User: What is the target, and where does the binder sit on it?

Expert: The target is an AsnC/Lrp ligand binding domain-containing transcription regulator from Actinomycetes, possibly just one domain of it. The site centres on a helical stretch bearing a cluster of charges, and continues through a loop into a strand. Everything said here about structures and binding comes from computer prediction, not from experiment.

User: The target sequence is: MVDPAAVGLGFEVLVNVTMEREDSATIGEFETALAAVREVRHAERLFGDPDYLLRVVTADLAGYAVLRDEKLATLPGVQRMTSTIVMKRIVEDRPLPVGPVHGTVRARPRRRQP

The starting antibody Fv is: VH: DVQLQESGPGLVKPSQSLSLTCSVTGYSITSDGSWNWIRQFPGNKLEWMGYITFLGYAYYNPSLKNRVSITRDTSKNQFFLKLNSVTAEDTARYYCTRMRSPEDYWGQGTLVTVSA VL: DIVMTQSQKFMSTSVGDRVSITCKASQNVEFNVAWYQQKPGQSPKLLIYSALFRATGVPDRFTGSGSGTDFTLTINNMKSEDLADYFCQQYFVRHRTFGAGTKLELK

Predicted starting complex, target first:
């Protein structure tokens, strides 16, 4: 996996999307169109408000402004988008916290590793 | 060399429908962005009427109470405004525009007068 | 609806002045504000997008600032060709709304 900053894509924005309609046809059209936007690195559908959370990468704020105006805000069914600039990543996809179960009464089997 | 040009009748009678065409040259309406209708009233107030996206989805100003529809003909690279049940309050200069960052394109505007 | 308020309808200015035109949104619109210039007999022309960035071909004497609810268009070294109406516009939501405009006039 290439570090976005190393290829000039170090500007990261969290985008909260609120949909104007939540019927299955609108949702399907939105998700299909969203999947074609290459700058979207992660997208999750949420319960409640907002309806979606996107993680988007661009070169800088001006690049995000254009992407938002031309490709994100034009997605079908979007009512509103709010943008939150990521200033710093404190913890990134670290391994799941699975480890030896310890104790004398009950221990989970531990997978042998090379 | 992107150009937008509005066309249609300049005079419409009350209770009839106003229909306008925006002809676009030098840029495809299916490439990207939003294709808008905006009107300017006497006294210079600007009102966004709605747009149709490059994907063909249309969205409208709620204050027009479903009187407005925007459609397109991609084979002619044109998009259209229809405004139903017009009154004298709909007298305005009507612009078609492609709004995008970092630049936009506007037609010259066409004056539509609603008068008996 | 999001209301965009330009409290000054008219501003008197002179060539060479620094002019600031303000716009207030009725709610947080982040950076989603554009500024338009309109000269008599012409269509509106985009000056500033995303509150901060000059549109293509706009001279650097025009600058935009602000975020959230308070926005300013500044013209440094005012020129006679800058006498026009200026409108702010929010595009935070699909229902785009404009300020009522500020007209720059010569003293």
């Amino acid at each position: 996996m290439v570090d976005p900053a190393a290829v000039g894509l170090g500007f990261e924005v969290l985008v909260n999307v609120t949909m104007e309609r939540e019927d299955s046809a609108t949702i399907g059209e939105f998700e299909t169109a969203l999947a074609a936007v290459r700058e979207v690195r992660h997208a999750e559908r949420l319960f409640g408000d907002p309806d979606y959370l996107l993680r988007v990468v661009t070169a800088d704020l001006a690049g995000y402004a254009v992407l938002r105006d031309e490709k994100l805000a034009t997605l079908p069914g979007v009512q509103r988008m709010t943008s939150t600039i990521v200033m710093k990543r404190i913890v990134e996809d670290r391994p799941l916290p699975v480890g030896p179960v310890h104790g004398t009464v009950r221990a989970r089997p531990r997978r042998r590793q090379p | 060399d992107v150009q937008l040009q509005e066309s249609g009748p300049g005079l419409v009678k009350p209770s009839q429908s106003l229909s306008l065409t925006c002809s676009v040259t030098g840029y495809s309406i299916t490439s990207d962005g939003s294709w808008n209708w905006i009107r300017q009233f006497p006294g210079n107030k600007l009102e966004w009427m709605g747009y149709i996206t490059f994907l063909g989805y249309a969205y409208y100003n709620p204050s027009l109470k479903n009187r407005v529809s925007i459609t397109r003909d991609t084979s002619k690279n044109q998009f259209f405004l229809k405004l139903n049940s017009v009154t004298a309050e709909d007298t305005a200069r009507y612009y078609c525009t492609r709004m995008r960052s970092p630049e936009d394109y506007w037609g010259q505007g066409t004056l539509v007068t609603v008068s008996a | 609806d999001i209301v965009m308020t330009q409290s000054q309808k008219f501003m008197s200015t002179s060539v060479g002045d620094r002019v600031s035109i303000t716009c207030k949104a009725s709610q947080n619109v982040e950076f989603n504000v554009a500024w338009y210039q309109q000269k008599p007999g012409q269509s509106p022309k985009l000056l500033i997008y995303s509150a901060l960035f000059r549109a293509t071909g706009v001279p650097d004497r025009f600058t935009g600032s602000g975020s959230g609810t308070d926005f300013t268009l500044t013209i440094n070294n005012m020129k006679s060709e800058d006498l026009a109406d200026y409108f702010c516009q929010q595009y935070f939501v699909r229902h785009r709304t404009f300020g009522a405009g500020t007209k720059l006039e010569l003293k």

Residues are numbered sequentially along each chain. In the first step, VH G33L replaces a CDR-H1 glycine that only grazes the target's Glu70 and Thr74. Is it affinity-enhancing, affinity-reducing or affinity-neutral?

Expert: Affinity-reducing in the prediction, and greatly so. No reliable bound arrangement emerges, so there are no new contacts to read. The position may have no room for a side chain, or the loop may need glycine's backbone freedom. The starting design remains the reference, meaning the best so far, on which each step builds.

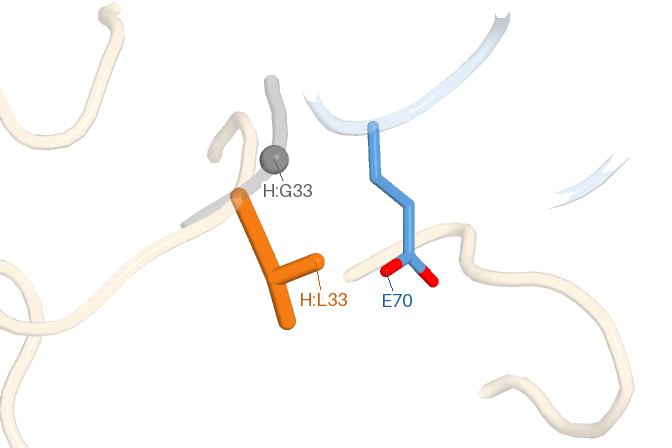
VH G33L beside the target's Glu70, with the old residue in gray, the new side chain in orange and target residues in blue. Throughout, dashed lines are the polar contacts of just the one model drawn; only those that persist from model to model count as bonds in the text.

User: VH E103D shortens a CDR-H3 glutamate that has no stable contact with the target. Is binding worse or better?

Expert: Neither; predicted binding is about unchanged. Aspartate keeps the charge and likewise stays off the target. The mutation is not kept.

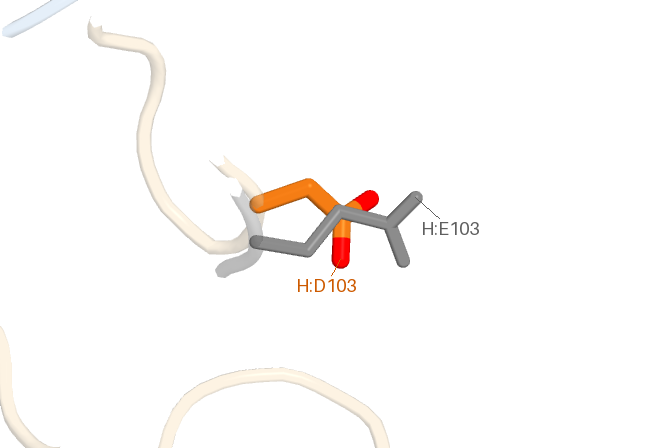
VH E103D, with no target residue near enough to draw.

User: VH G33M puts methionine at the glycine near the target's Glu70 and Thr74. Is binding preserved?

Expert: No, it is predicted to be sharply reduced, again without a trustworthy bound structure. Methionine is unbranched and more flexible than leucine, so the difficulty is probably not leucine's particular shape. Glycine stays.

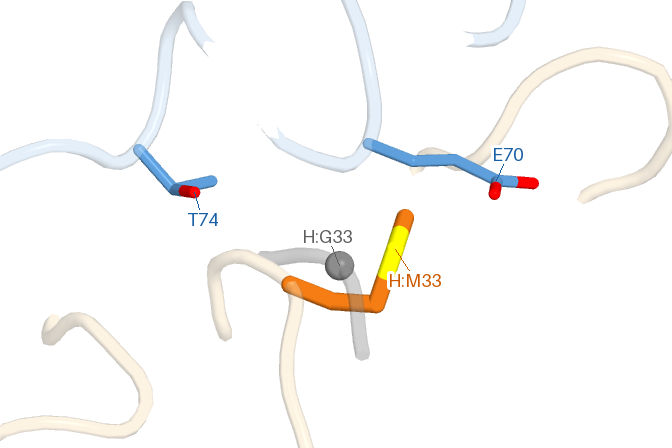
VH G33M with the target's Glu70 and Thr74.

User: VH Asp32, in CDR-H1, lies close to the like charge of the target's Glu70. In short, what is the expected effect of D32K?

Expert: It is expected to diminish binding. Lys32 does form a salt bridge with Glu70, but VH Ser101 loses its backbone hydrogen bond to that residue. Glu70 already pairs with VH Arg98 in the reference, so another positive partner may disturb more than it adds. Asp32 stays.

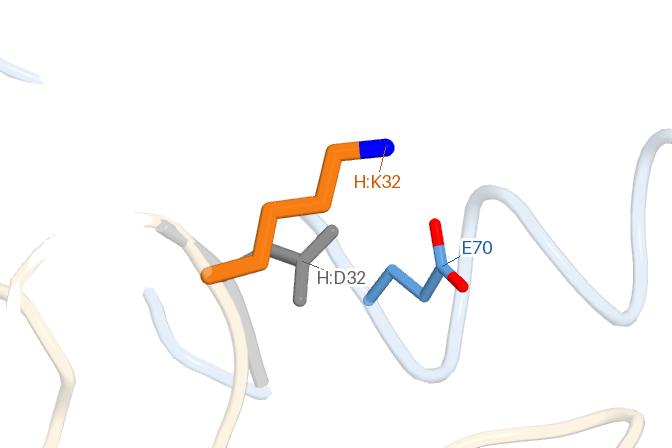
VH D32K with the target's Glu70.

User: VH R100W and VL F92N come together. VH Arg100, in CDR-H3, rests against the target's Glu70. VL Phe92, in CDR-L3, lies on the target's Arg80 and Thr82, and its backbone hydrogen-bonds to Arg68. What's the likely effect?

Expert: Likely a large loss in binding, with no dependable model of the complex. Tryptophan could crowd Glu70, and asparagine offers the strand much less packing surface than phenylalanine. Either or both could be responsible, and neither is kept.

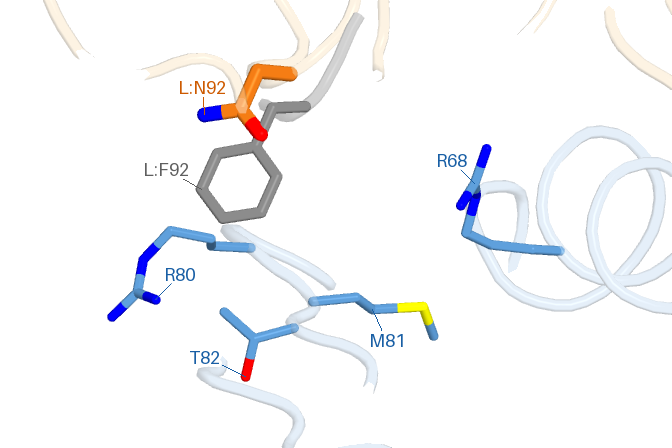
VL F92N with the target's Arg68, Arg80, Met81 and Thr82.

User: VH R100G, on its own, removes the arginine side chain that rests on the target's Glu70. True or false: compared with the reference, binding changes very little.

Expert: False; predicted binding improves. Gly100 hardly reaches Glu70. The arginine packed there without forming a salt bridge, so its bulk may have cost more than its charge returned. Glycine may also let the loop settle more comfortably. This design becomes the reference.

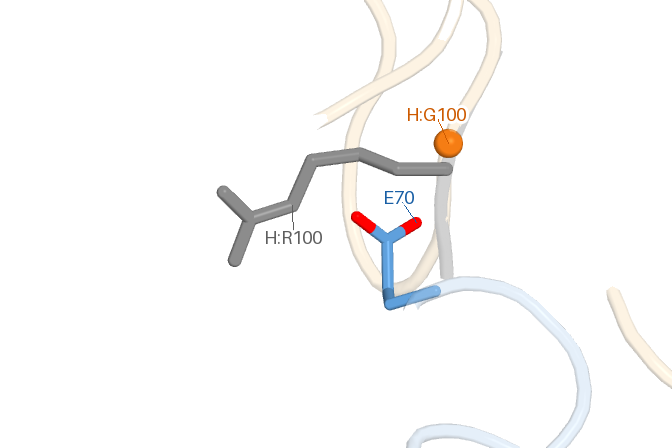
VH R100G with the target's Glu70.

User: VH Phe54, in CDR-H2, just brushes the target's Thr74. How would you categorise F54H?

Expert: Affinity-enhancing, as modelled. His54 also only brushes Thr74, while neighbouring VH Thr53 regains the packing on it seen in the starting design. A smaller, more polar ring may suit this lightly buried spot, though the contacts explain little. F54H joins R100G in the reference.

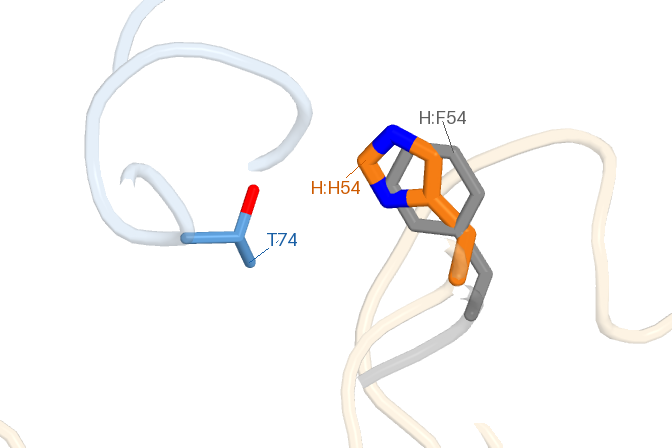
VH F54H with the target's Thr74.

User: VH D104T changes a CDR-H3 aspartate with no lasting target contact. Worse or better?

Expert: Neither; computed binding stays about level. Thr104 makes no lasting contact either. Elsewhere, VL Arg94 loses a hydrogen bond to the backbone of the target's Ala73, apparently at little cost. The reference is unchanged.

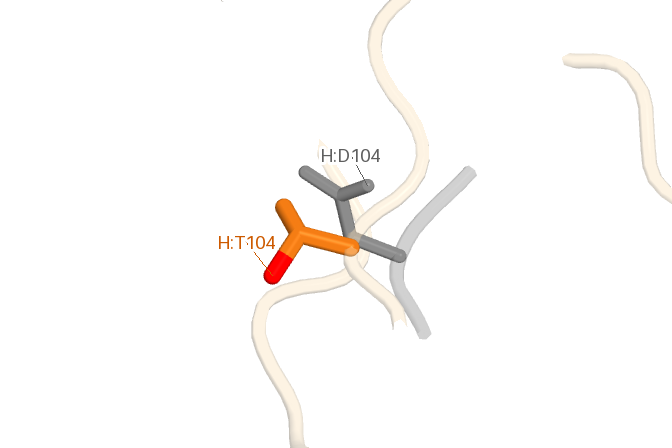
VH D104T, with no target residue within drawing range.

User: VL Tyr49, a framework residue, packs against the target's Ala65 and Val66. Is binding preserved in the Y49R variant?

Expert: No, the prediction is a steep reduction. Arg49 makes a salt bridge with the target's Asp69, and VH Ser101 picks up packing on Val66. However, VL Tyr91 loses its hydrogen bond to Asp69, VL Phe53 comes off Ala65, and VH Pro102 comes off Val66. This small nonpolar patch probably needs the ring's cover more than Asp69 needs a new partner. Tyr49 stays.

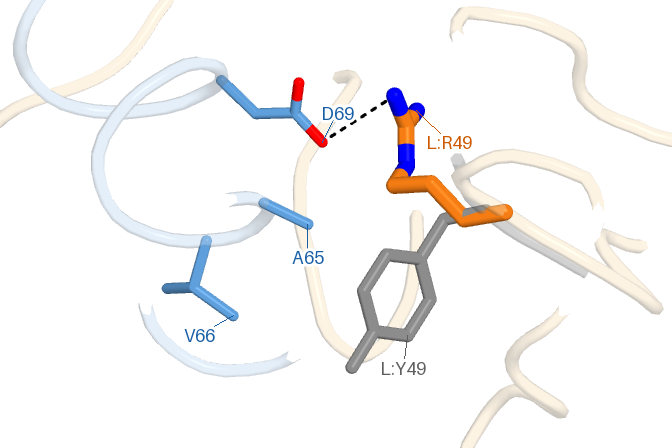
VL Y49R with the target's Ala65, Val66 and Asp69.

User: VH G33R places a positive charge at the glycine that skims the target's Glu70 and Thr74. What effect is expected?

Expert: It is expected to diminish binding greatly. Arg33 packs on Glu70 and forms a salt bridge with it, but VH Arg98 loses its own bridge there, and VH Ser101 stops packing on the target's Asp69. Together with leucine and methionine, this suggests that a large side chain fits poorly here, whatever its chemistry. Glycine is retained.

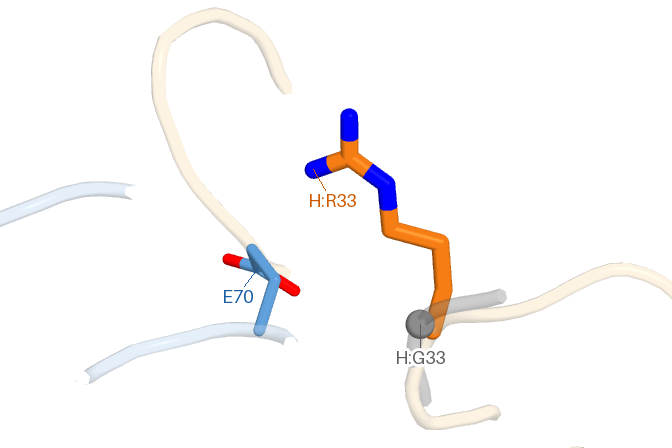
VH G33R with the target's Glu70.

User: VH E103D returns, now on the reference carrying R100G and F54H. Glu103 still has no stable target contact. What's the likely effect?

Expert: Likely no real change in binding. Asp103 remains clear of the target, so the length of this acid seems unimportant in either background. It is not carried forward.

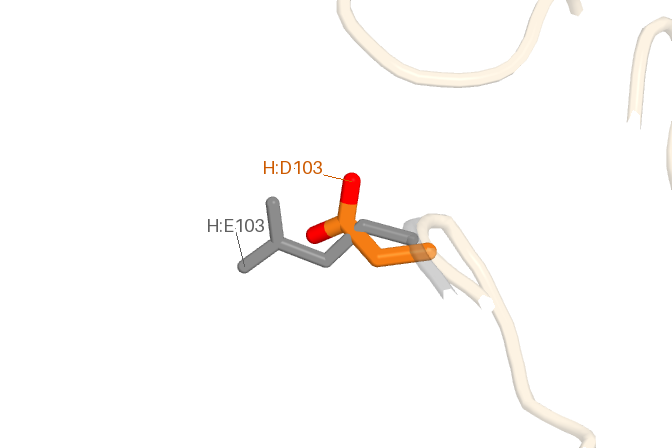
VH E103D, with no target residue close enough to show.

User: VL Arg94, in CDR-L3, forms a salt bridge with the target's Glu20 and hydrogen-bonds to the backbone of Ala73, Leu75 and Val78. True or false: R94Y changes binding very little.

Expert: False; predicted binding deteriorates. Tyr94 packs on the target's Glu20 and Gln79 and makes a backbone-to-backbone hydrogen bond with Gln79. VH Tyr59 gains bonds to the backbone of Leu75 and Val78, and VL Val93 packs on the target's Arg80. These evidently do not compensate. Arginine can donate to several carbonyls while countering an acid, which probably suits the end of this helix. Arg94 stays.

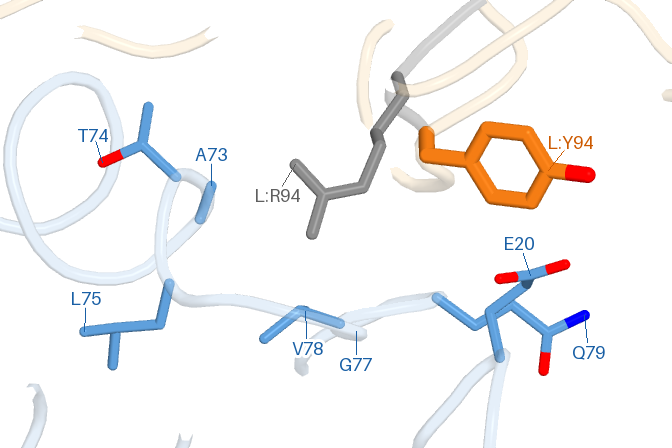
VL R94Y with the target's Glu20, Ala73, Thr74, Leu75, Gly77, Val78 and Gln79.

User: VL Asn32, in CDR-L1, hydrogen-bonds to the target's Arg68. Does N32W enhance affinity, reduce it or leave it alone?

Expert: It is predicted to be about affinity-neutral. Trp32 packs on the target's Tyr64, Ala65 and Arg68. VL Phe31 reaches Leu61, and the VL Tyr91 backbone bonds to Arg68. Against that, the asparagine's hydrogen bond is gone, as is the bridge from VL Arg94 to the target's Glu20. Gains and losses seem to cancel, and the reference stands.

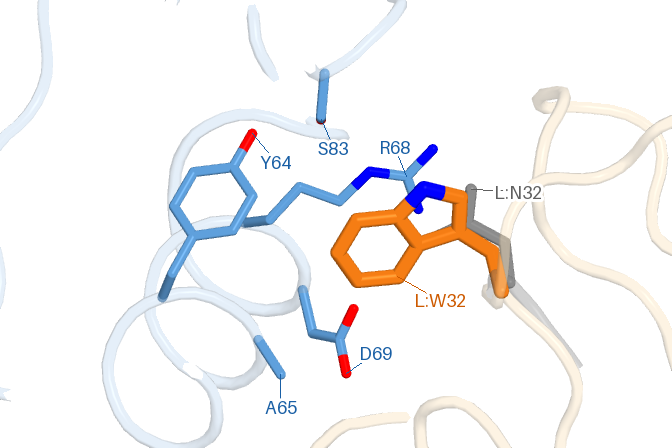
VL N32W with the target's Tyr64, Ala65, Arg68, Asp69 and Ser83.

User: VH S34L comes with VL H95P. VH Ser34, in CDR-H1, scarcely meets the target's Thr74, and VL His95, in CDR-L3, has no stable target contact. Is binding worse or better?

Expert: Better, in the prediction. VH Leu34 packs on the target's Ala73 and Thr74, while VL Pro95 stays off the target. VH His54 takes over from VH Thr53 in packing on Thr74, and VL Val93 gains Arg80. VL Arg94 gives up its bonds to the Ala73 and Leu75 backbone.

Leucine plausibly suits the methyl groups of alanine and threonine, and proline may stiffen CDR-L3, but the credit cannot be divided. Both enter the reference.

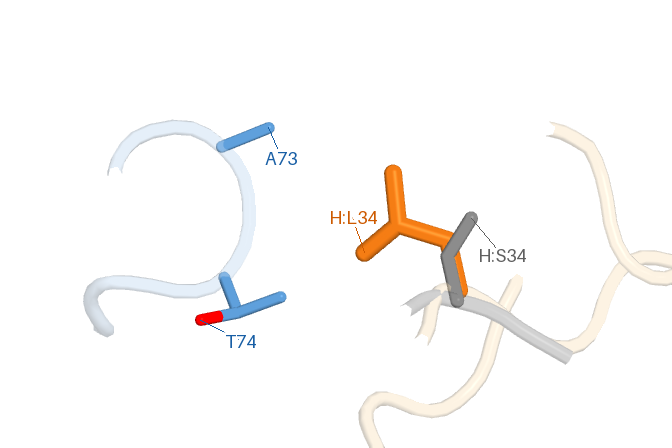
VH S34L with the target's Ala73 and Thr74.

User: VH L34S and VH G100R restore two starting residues. Leu34 packs on the target's Ala73 and Thr74, and Gly100 hardly reaches Glu70. Is binding preserved?

Expert: No, it is predicted to fall a long way. Ser34 only grazes Thr74, and Arg100 again rests on Glu70. VH His54 loses its packing on Thr74, although VH Thr53 regains it and VH Ser101 packs on the target's Val66. The result fits the earlier gain from R100G and hints that Leu34 helps, without isolating either mutation. Neither reversal is kept.

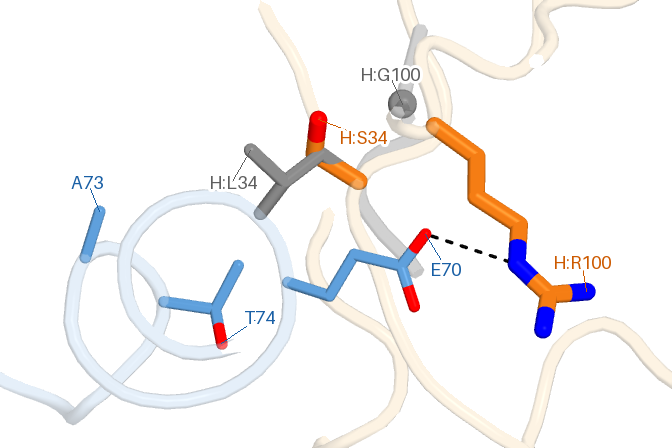
VH L34S and VH G100R with the target's Glu70, Ala73 and Thr74.

User: Which design is best overall?

Expert: The one carrying VH S34L, F54H and R100G with VL H95P. It is predicted to bind far better than the start, with a confidently modelled interface.

Its sequence is: VH: DVQLQESGPGLVKPSQSLSLTCSVTGYSITSDGLWNWIRQFPGNKLEWMGYITHLGYAYYNPSLKNRVSITRDTSKNQFFLKLNSVTAEDTARYYCTRMGSPEDYWGQGTLVTVSA VL: DIVMTQSQKFMSTSVGDRVSITCKASQNVEFNVAWYQQKPGQSPKLLIYSALFRATGVPDRFTGSGSGTDFTLTINNMKSEDLADYFCQQYFVRPRTFGAGTKLELK

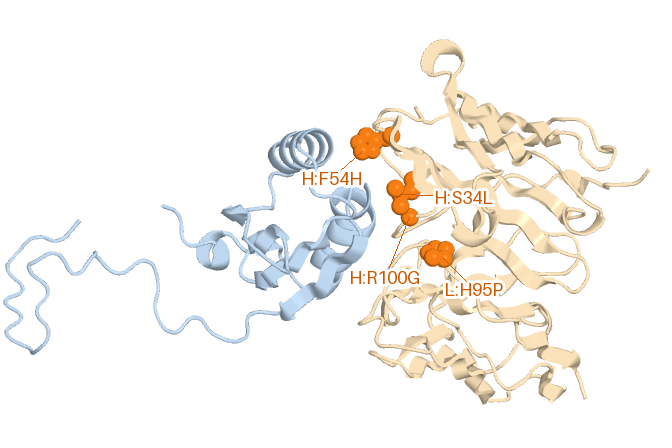
The whole final complex, with the target pale blue, the binder pale orange and side chains that differ from the start as orange spheres.

User: What does this target want from a binder?

Expert: The predictions favor aromatic cover on its exposed patches: VL Tyr49 and Phe53 over the target's Leu61, Ala62, Ala65 and Val66, VL Phe92 on Arg80 and Thr82, and VH Tyr57 on Glu29 and Pro76. Around the target's Ala73 and Thr74, they favor VH His54 and a nonpolar VH Leu34, the latter gained alongside VL Pro95.

The target's charges have well-placed partners. Glu70 pairs with VH Arg98, Asp69 hydrogen-bonds to VH Ser101 and VL Tyr91, and Arg68 to VL Asn32 and Ser50. VL Arg94 holds both Glu20 and the Val78 backbone, while VH Tyr59 and VL Glu30 bond to the backbone of the target's Gly77 and Ser83, respectively.

Near Glu70, the predictions favor glycine at VH 33 and VH 100. They argue against bulk at either position, against tyrosine in place of VL Arg94, and against adding positive charges that win a salt bridge to Asp69 or Glu70 by displacing existing contacts.